Interviewer: The target is a DUF3168 domain-containing protein from Psychrobacter: MDASKLIKSVLDPIVAGRVYPLKVPETAAAIVKGKPYIVYTPITSIDITTDDGHTGHERVPIQIDVYATTYGEANDTMKLALKQISNNIEGAAFDGRSPFPDPDLYRQTADIRIWGTIF

The starting nanobody, numbered sequentially, is: QVQLVESGGGLVQAGGSLRLSCTASGYGYDILDMAWYRQAPGKERELVAAIVGRDDIYYADSVKGRFTISRDNTKNTVSLQMDSLKPEDTAVYYCNAVMLKDGSFEYFEFWGQGTQVTVSS

Designer: All structures and binding changes here are computed predictions, and none is confirmed by measurement.

Interviewer: After L100->F, how well does the nanobody bind?

Designer: Far less well, by prediction. L100 in CDR3 only grazes target S4, K5, P21 and Y40, yet phenylalanine leaves no reliable binding pose. The ring may be too bulky there.

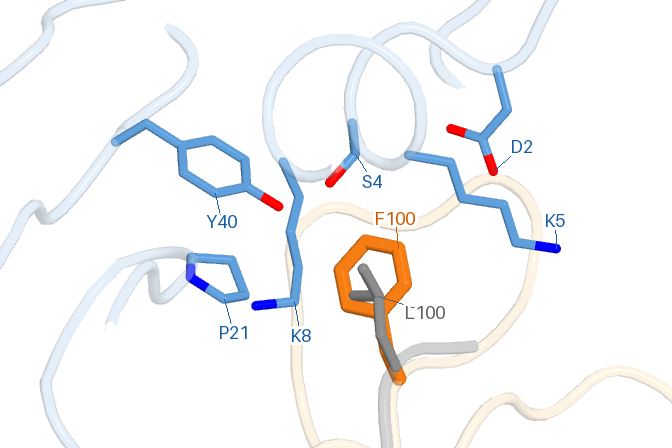
L100->F near target K5, P21 and Y40, with the old side chain gray, the new orange and target residues blue. The close-ups each come from a single predicted structure, whose polar contacts are dashed; some don't hold up in repeat predictions, and the text doesn't count them.

Interviewer: Is G28->N + G53->P + D102->T + F105->Y a help, a hindrance or neither?

Designer: A large predicted hindrance, with no dependable pose. The glycines in CDR1 and CDR2 barely meet the target, while in CDR3, D102 forms a salt bridge with target K5 and F105 nestles against target Y40, P42, I62 and I118. No single mutation can be blamed.

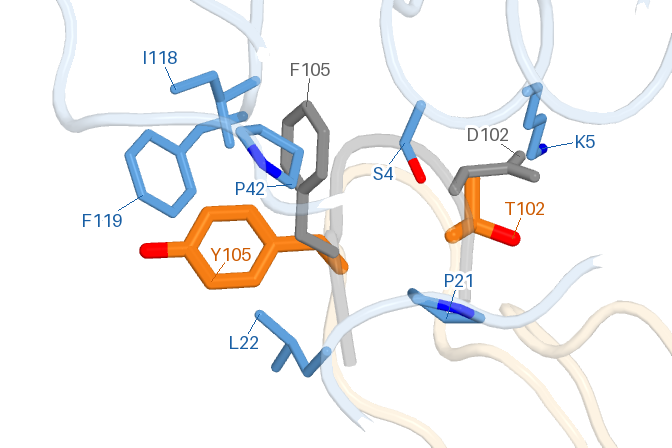
F105->Y and D102->T near target K5, P42 and I118.

Interviewer: Does E109->W gain or lose affinity?

Designer: Neither, as modelled. This CDR3 position goes from brushing target P25, E26 and T27 to resting against them, but the added contact brings no clear benefit. The starting design stays.

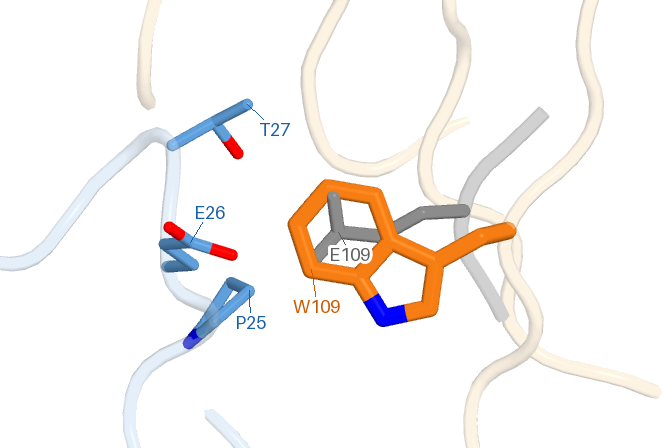
E109->W beside target P25, E26 and T27.

Interviewer: How would you classify binding with D33->T + L100->I + F105->R + Y107->D?

Designer: Sharply decreased in the prediction, with no settled pose. The variant replaces D33 in CDR1, which hydrogen-bonds to target Y20, and removes the CDR3 ring lying against target K23 and P25. It also puts a charge at the largely hydrophobic site of F105. Any of these could contribute.

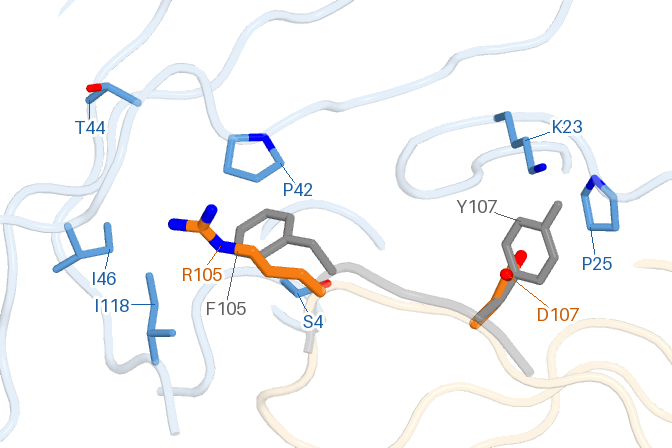
F105->R and Y107->D overlaid on the earlier design's pose, near target K23, P25 and P42.

Interviewer: How does L32->Q alter recognition?

Designer: Predicted recognition improves, making this the current lead. The CDR1 leucine simply leans on target K8. Glutamine hydrogen-bonds to target K8, Y20 and the G17 backbone, suggesting that this spot rewards a polar side chain.

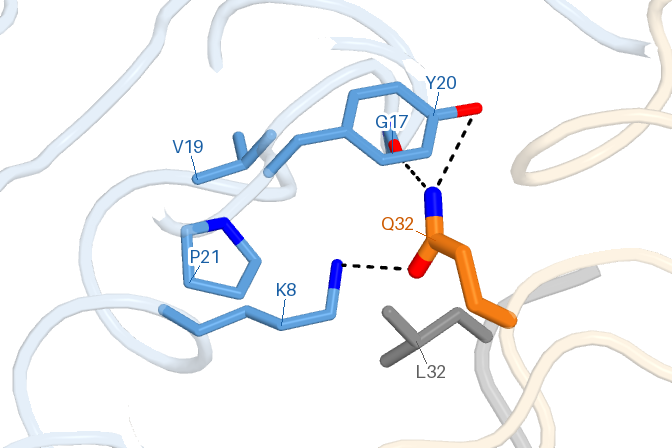
L32->Q among target K8, G17 and Y20.

Interviewer: How well does it bind after D30->K + Q32->T + G103->P + Y107->W?

Designer: Much less well, the prediction says, and its placement is uncertain. In CDR1, lysine replaces a salt-bridge partner of target K5 with a like charge, and threonine is shorter than the hydrogen-bonding Q32. Proline constrains the CDR3 backbone where it bonds to target D2. Their effects can't be separated from the tryptophan's.

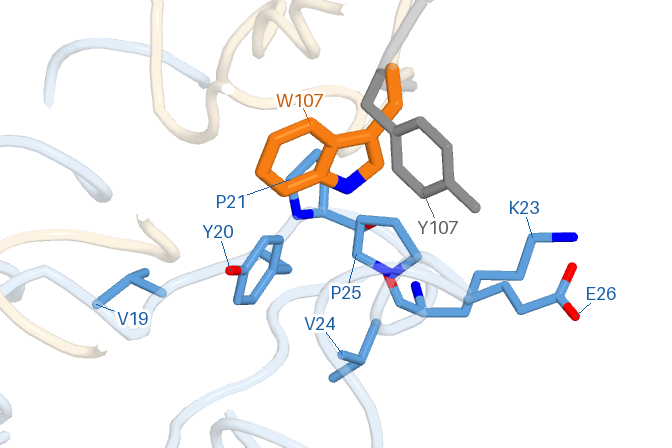
Y107->W overlaid on the earlier design's pose, near target P21, K23 and P25.

Interviewer: What's your verdict on Y107->W alone?

Designer: A predicted help, and it joins the current lead. Tryptophan keeps tyrosine's contacts with target K23 and P25, reaches P21 and hydrogen-bonds to the K23 backbone, which may explain the gain. The previous loss therefore probably involves the other mutations.

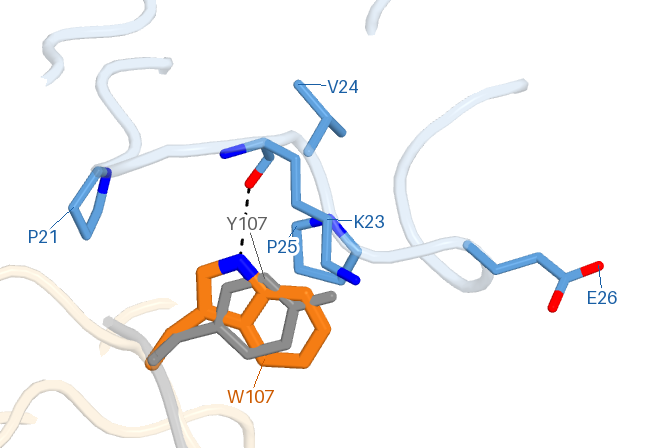
Y107->W beside target P21, K23 and P25.

Interviewer: Does F105->L gain or lose affinity?

Designer: It loses a great deal of predicted affinity. Phenylalanine spans target A3, S4, Y40, P42, I62 and I118, whereas leucine holds only P42. Neighbouring CDR3 backbone bonds to target S4 and F119 also vanish. Hydrophobicity alone seems insufficient without the ring's reach.

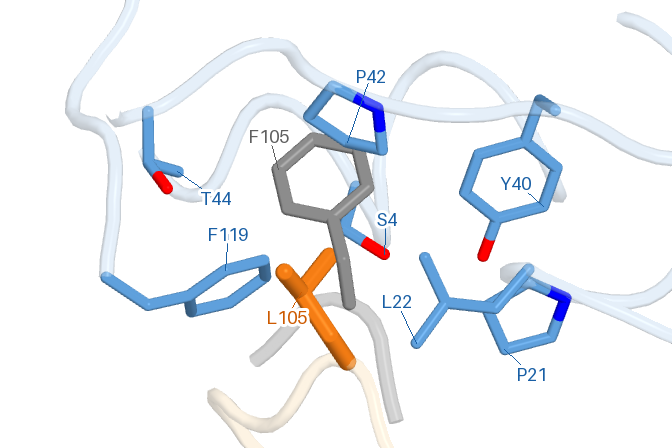
F105->L near target S4, Y40 and P42.

Interviewer: Is binding increased, decreased or unchanged by V52->I?

Designer: Essentially unchanged, as computed. Both side chains sit against target A28 and I31 from CDR2, so the extra carbon finds no new partner. Valine stays.

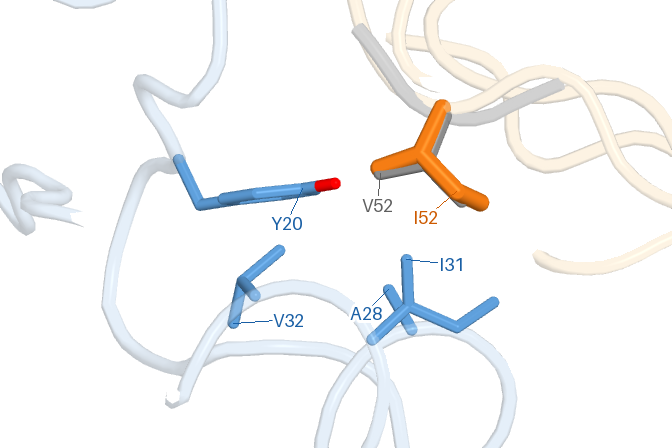
V52->I beside target A28 and I31.

Interviewer: What happens to recognition with R54->I + D56->Q + D102->Y + E106->I?

Designer: It is predicted to worsen. In CDR2, position 54 keeps its backbone bond to target A16, but Q56 trades salt bridges with target R18 and K35 for hydrogen bonds and packing. Y102 still touches target K5 without a salt bridge, and position 106 remains marginal. Lost charge pairing is a plausible, unisolated cause.

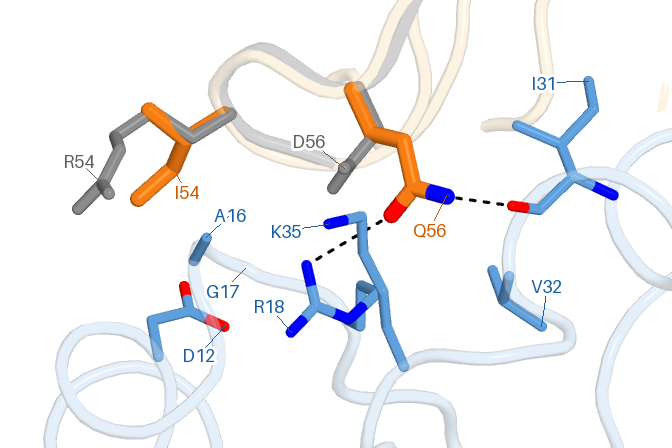
D56->Q and R54->I near target A16, R18 and K35.

Interviewer: After D55->E + D56->S + G103->I + F105->W, how well does it bind?

Designer: Far less well in the model, which finds no convincing pose. D55 hardly meets the target, but the variant also removes D56's salt bridges, adds bulk where G103 bonds to target D2 and F119, and enlarges the ring at 105. The cause is unresolved.

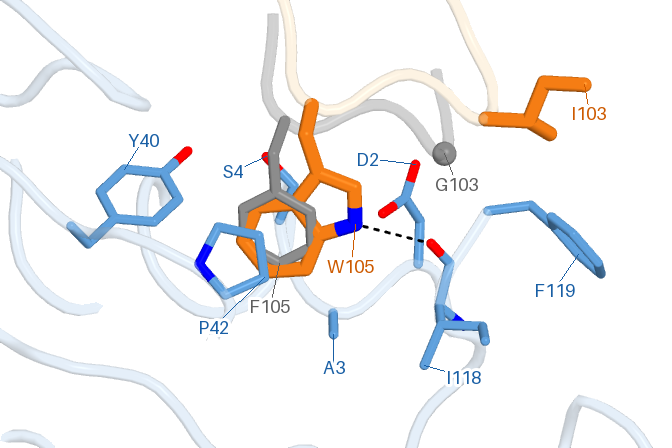
F105->W and G103->I near target D2, Y40 and F119.

Interviewer: Does V52->T + R54->Y + F105->Y + W107->E help or hinder?

Designer: It helps, by prediction, and all of it enters the current lead. T52 adds a hydrogen bond to the target A16 backbone, and Y54 spreads across target D12, P13, A16 and G17. Y105 keeps target Y40 and P42 while shifting toward P21 and L22. E107 retains only target P21, so the group wins despite giving up most of tryptophan's contacts.

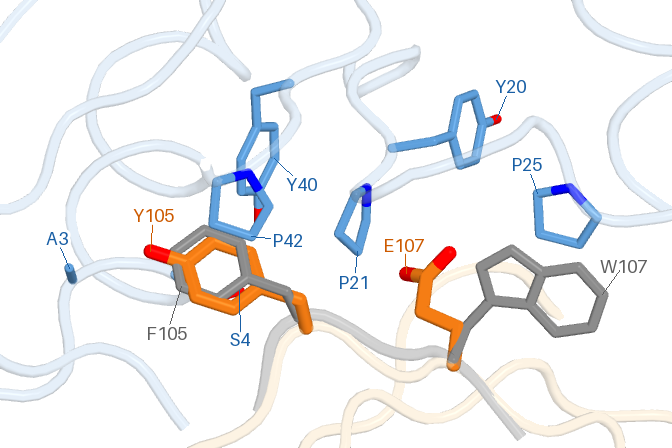
F105->Y and W107->E near target P21, P25, Y40 and P42.

Interviewer: Is affinity gained or lost with D102->I?

Designer: Lost, by a large predicted margin. Aspartate pairs with target K5, while isoleucine makes no lasting target contact. The bonds from binder Q32 to target K8 and binder S104 to target S4 also go. The salt bridge probably helps hold CDR3 in place.

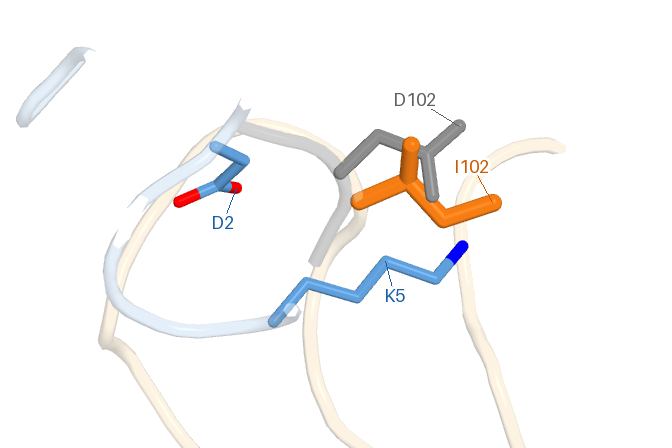
D102->I near target D2 and K5.

Interviewer: How do you classify the reversal T52->V?

Designer: Predicted binding is greatly decreased. Valine is about the same size and still touches target I31, but has no hydroxyl to bond with the A16 backbone. Binder D33 also loses its hold on target Y20. The hydroxyl appears important in this lead.

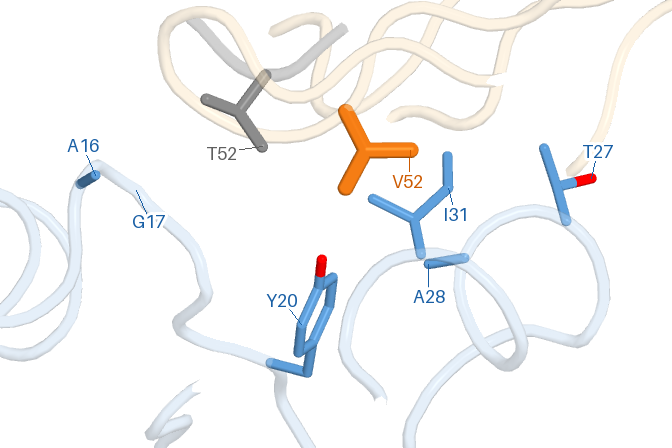
T52->V near target A16, Y20 and I31.

Interviewer: How does K101->Q affect recognition?

Designer: Modelled recognition is about the same, so lysine stays. This CDR3 residue only skims target K5, and glutamine makes no persistent contact, so there seems little to lose.

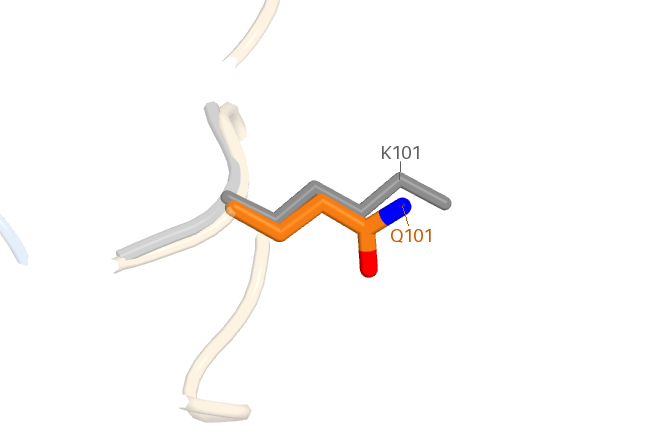
K101->Q, with no target residue close enough to be drawn.

Interviewer: And how well does it bind after K101->D?

Designer: Less well, by prediction. Aspartate also just skims target K5, so its own contacts don't explain the drop. Nearby, binder S104 and Y105 lose contact with target S4. Since neutral glutamine is tolerated, a negative charge beside binder D102 may disturb the loop.

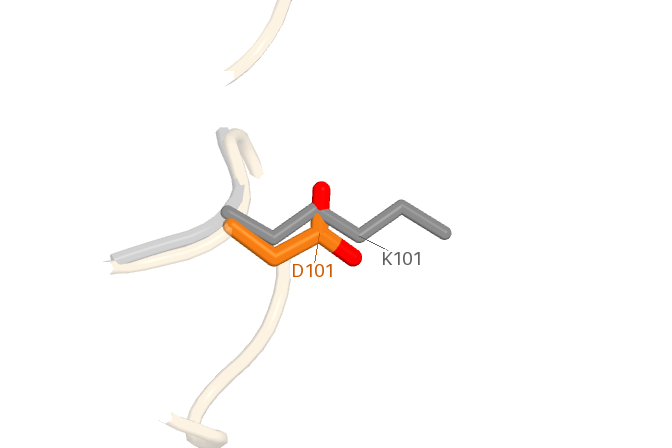
K101->D, with no target residue near enough to show.

Interviewer: What's your verdict on Y105->F?

Designer: Neither help nor hindrance, as predicted. Phenylalanine keeps tyrosine's contacts and adds target I62 and I118, while binder Q32 loses its bond to target K8. Either ring seems to serve, and tyrosine stays.

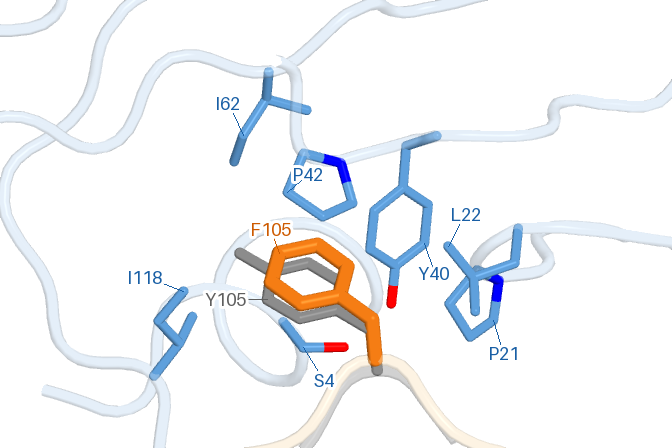
Y105->F among target Y40, P42, I62 and I118.

Interviewer: Which design comes out best overall?

Designer: The one carrying L32->Q + V52->T + R54->Y + F105->Y + Y107->E, predicted to bind far better than the start, with a confidently modelled interface: QVQLVESGGGLVQAGGSLRLSCTASGYGYDIQDMAWYRQAPGKERELVAAITGYDDIYYADSVKGRFTISRDNTKNTVSLQMDSLKPEDTAVYYCNAVMLKDGSYEEFEFWGQGTQVTVSS

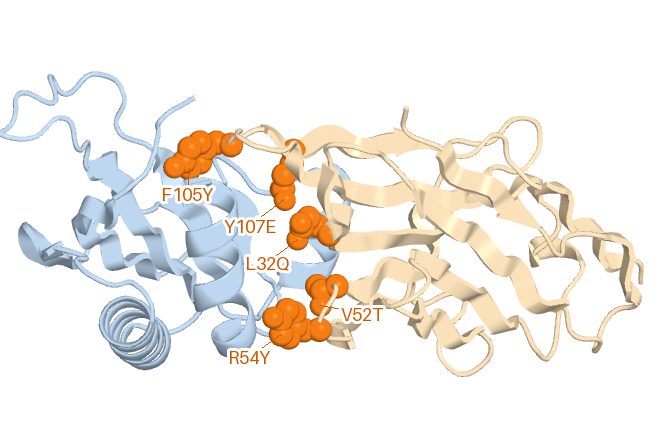
The final complex, with the target pale blue, the binder pale orange and side chains differing from the start as orange spheres.

Interviewer: So what does this target want from a binder?

Designer: The predictions favor phenylalanine or tyrosine at binder position 105, against target Y40 and P42, and aspartate at 102, paired with target K5. They favor polar side chains that can hydrogen-bond at 32 and 52: glutamine toward target K8, and threonine toward the A16 backbone.

Binder D30, D33 and D56 meet target K5, Y20 and R18/K35 respectively, and Y54 covers target P13 and A16. These look worth keeping, though none is tested alone. Position 107 benefits from tryptophan over tyrosine, yet accepts glutamate alongside other changes.

The predictions disfavor phenylalanine at 100, aspartate at 101, leucine at 105, and purely hydrophobic replacements for T52 or D102. Extra contact alone, as with tryptophan at 109, need not improve predicted binding.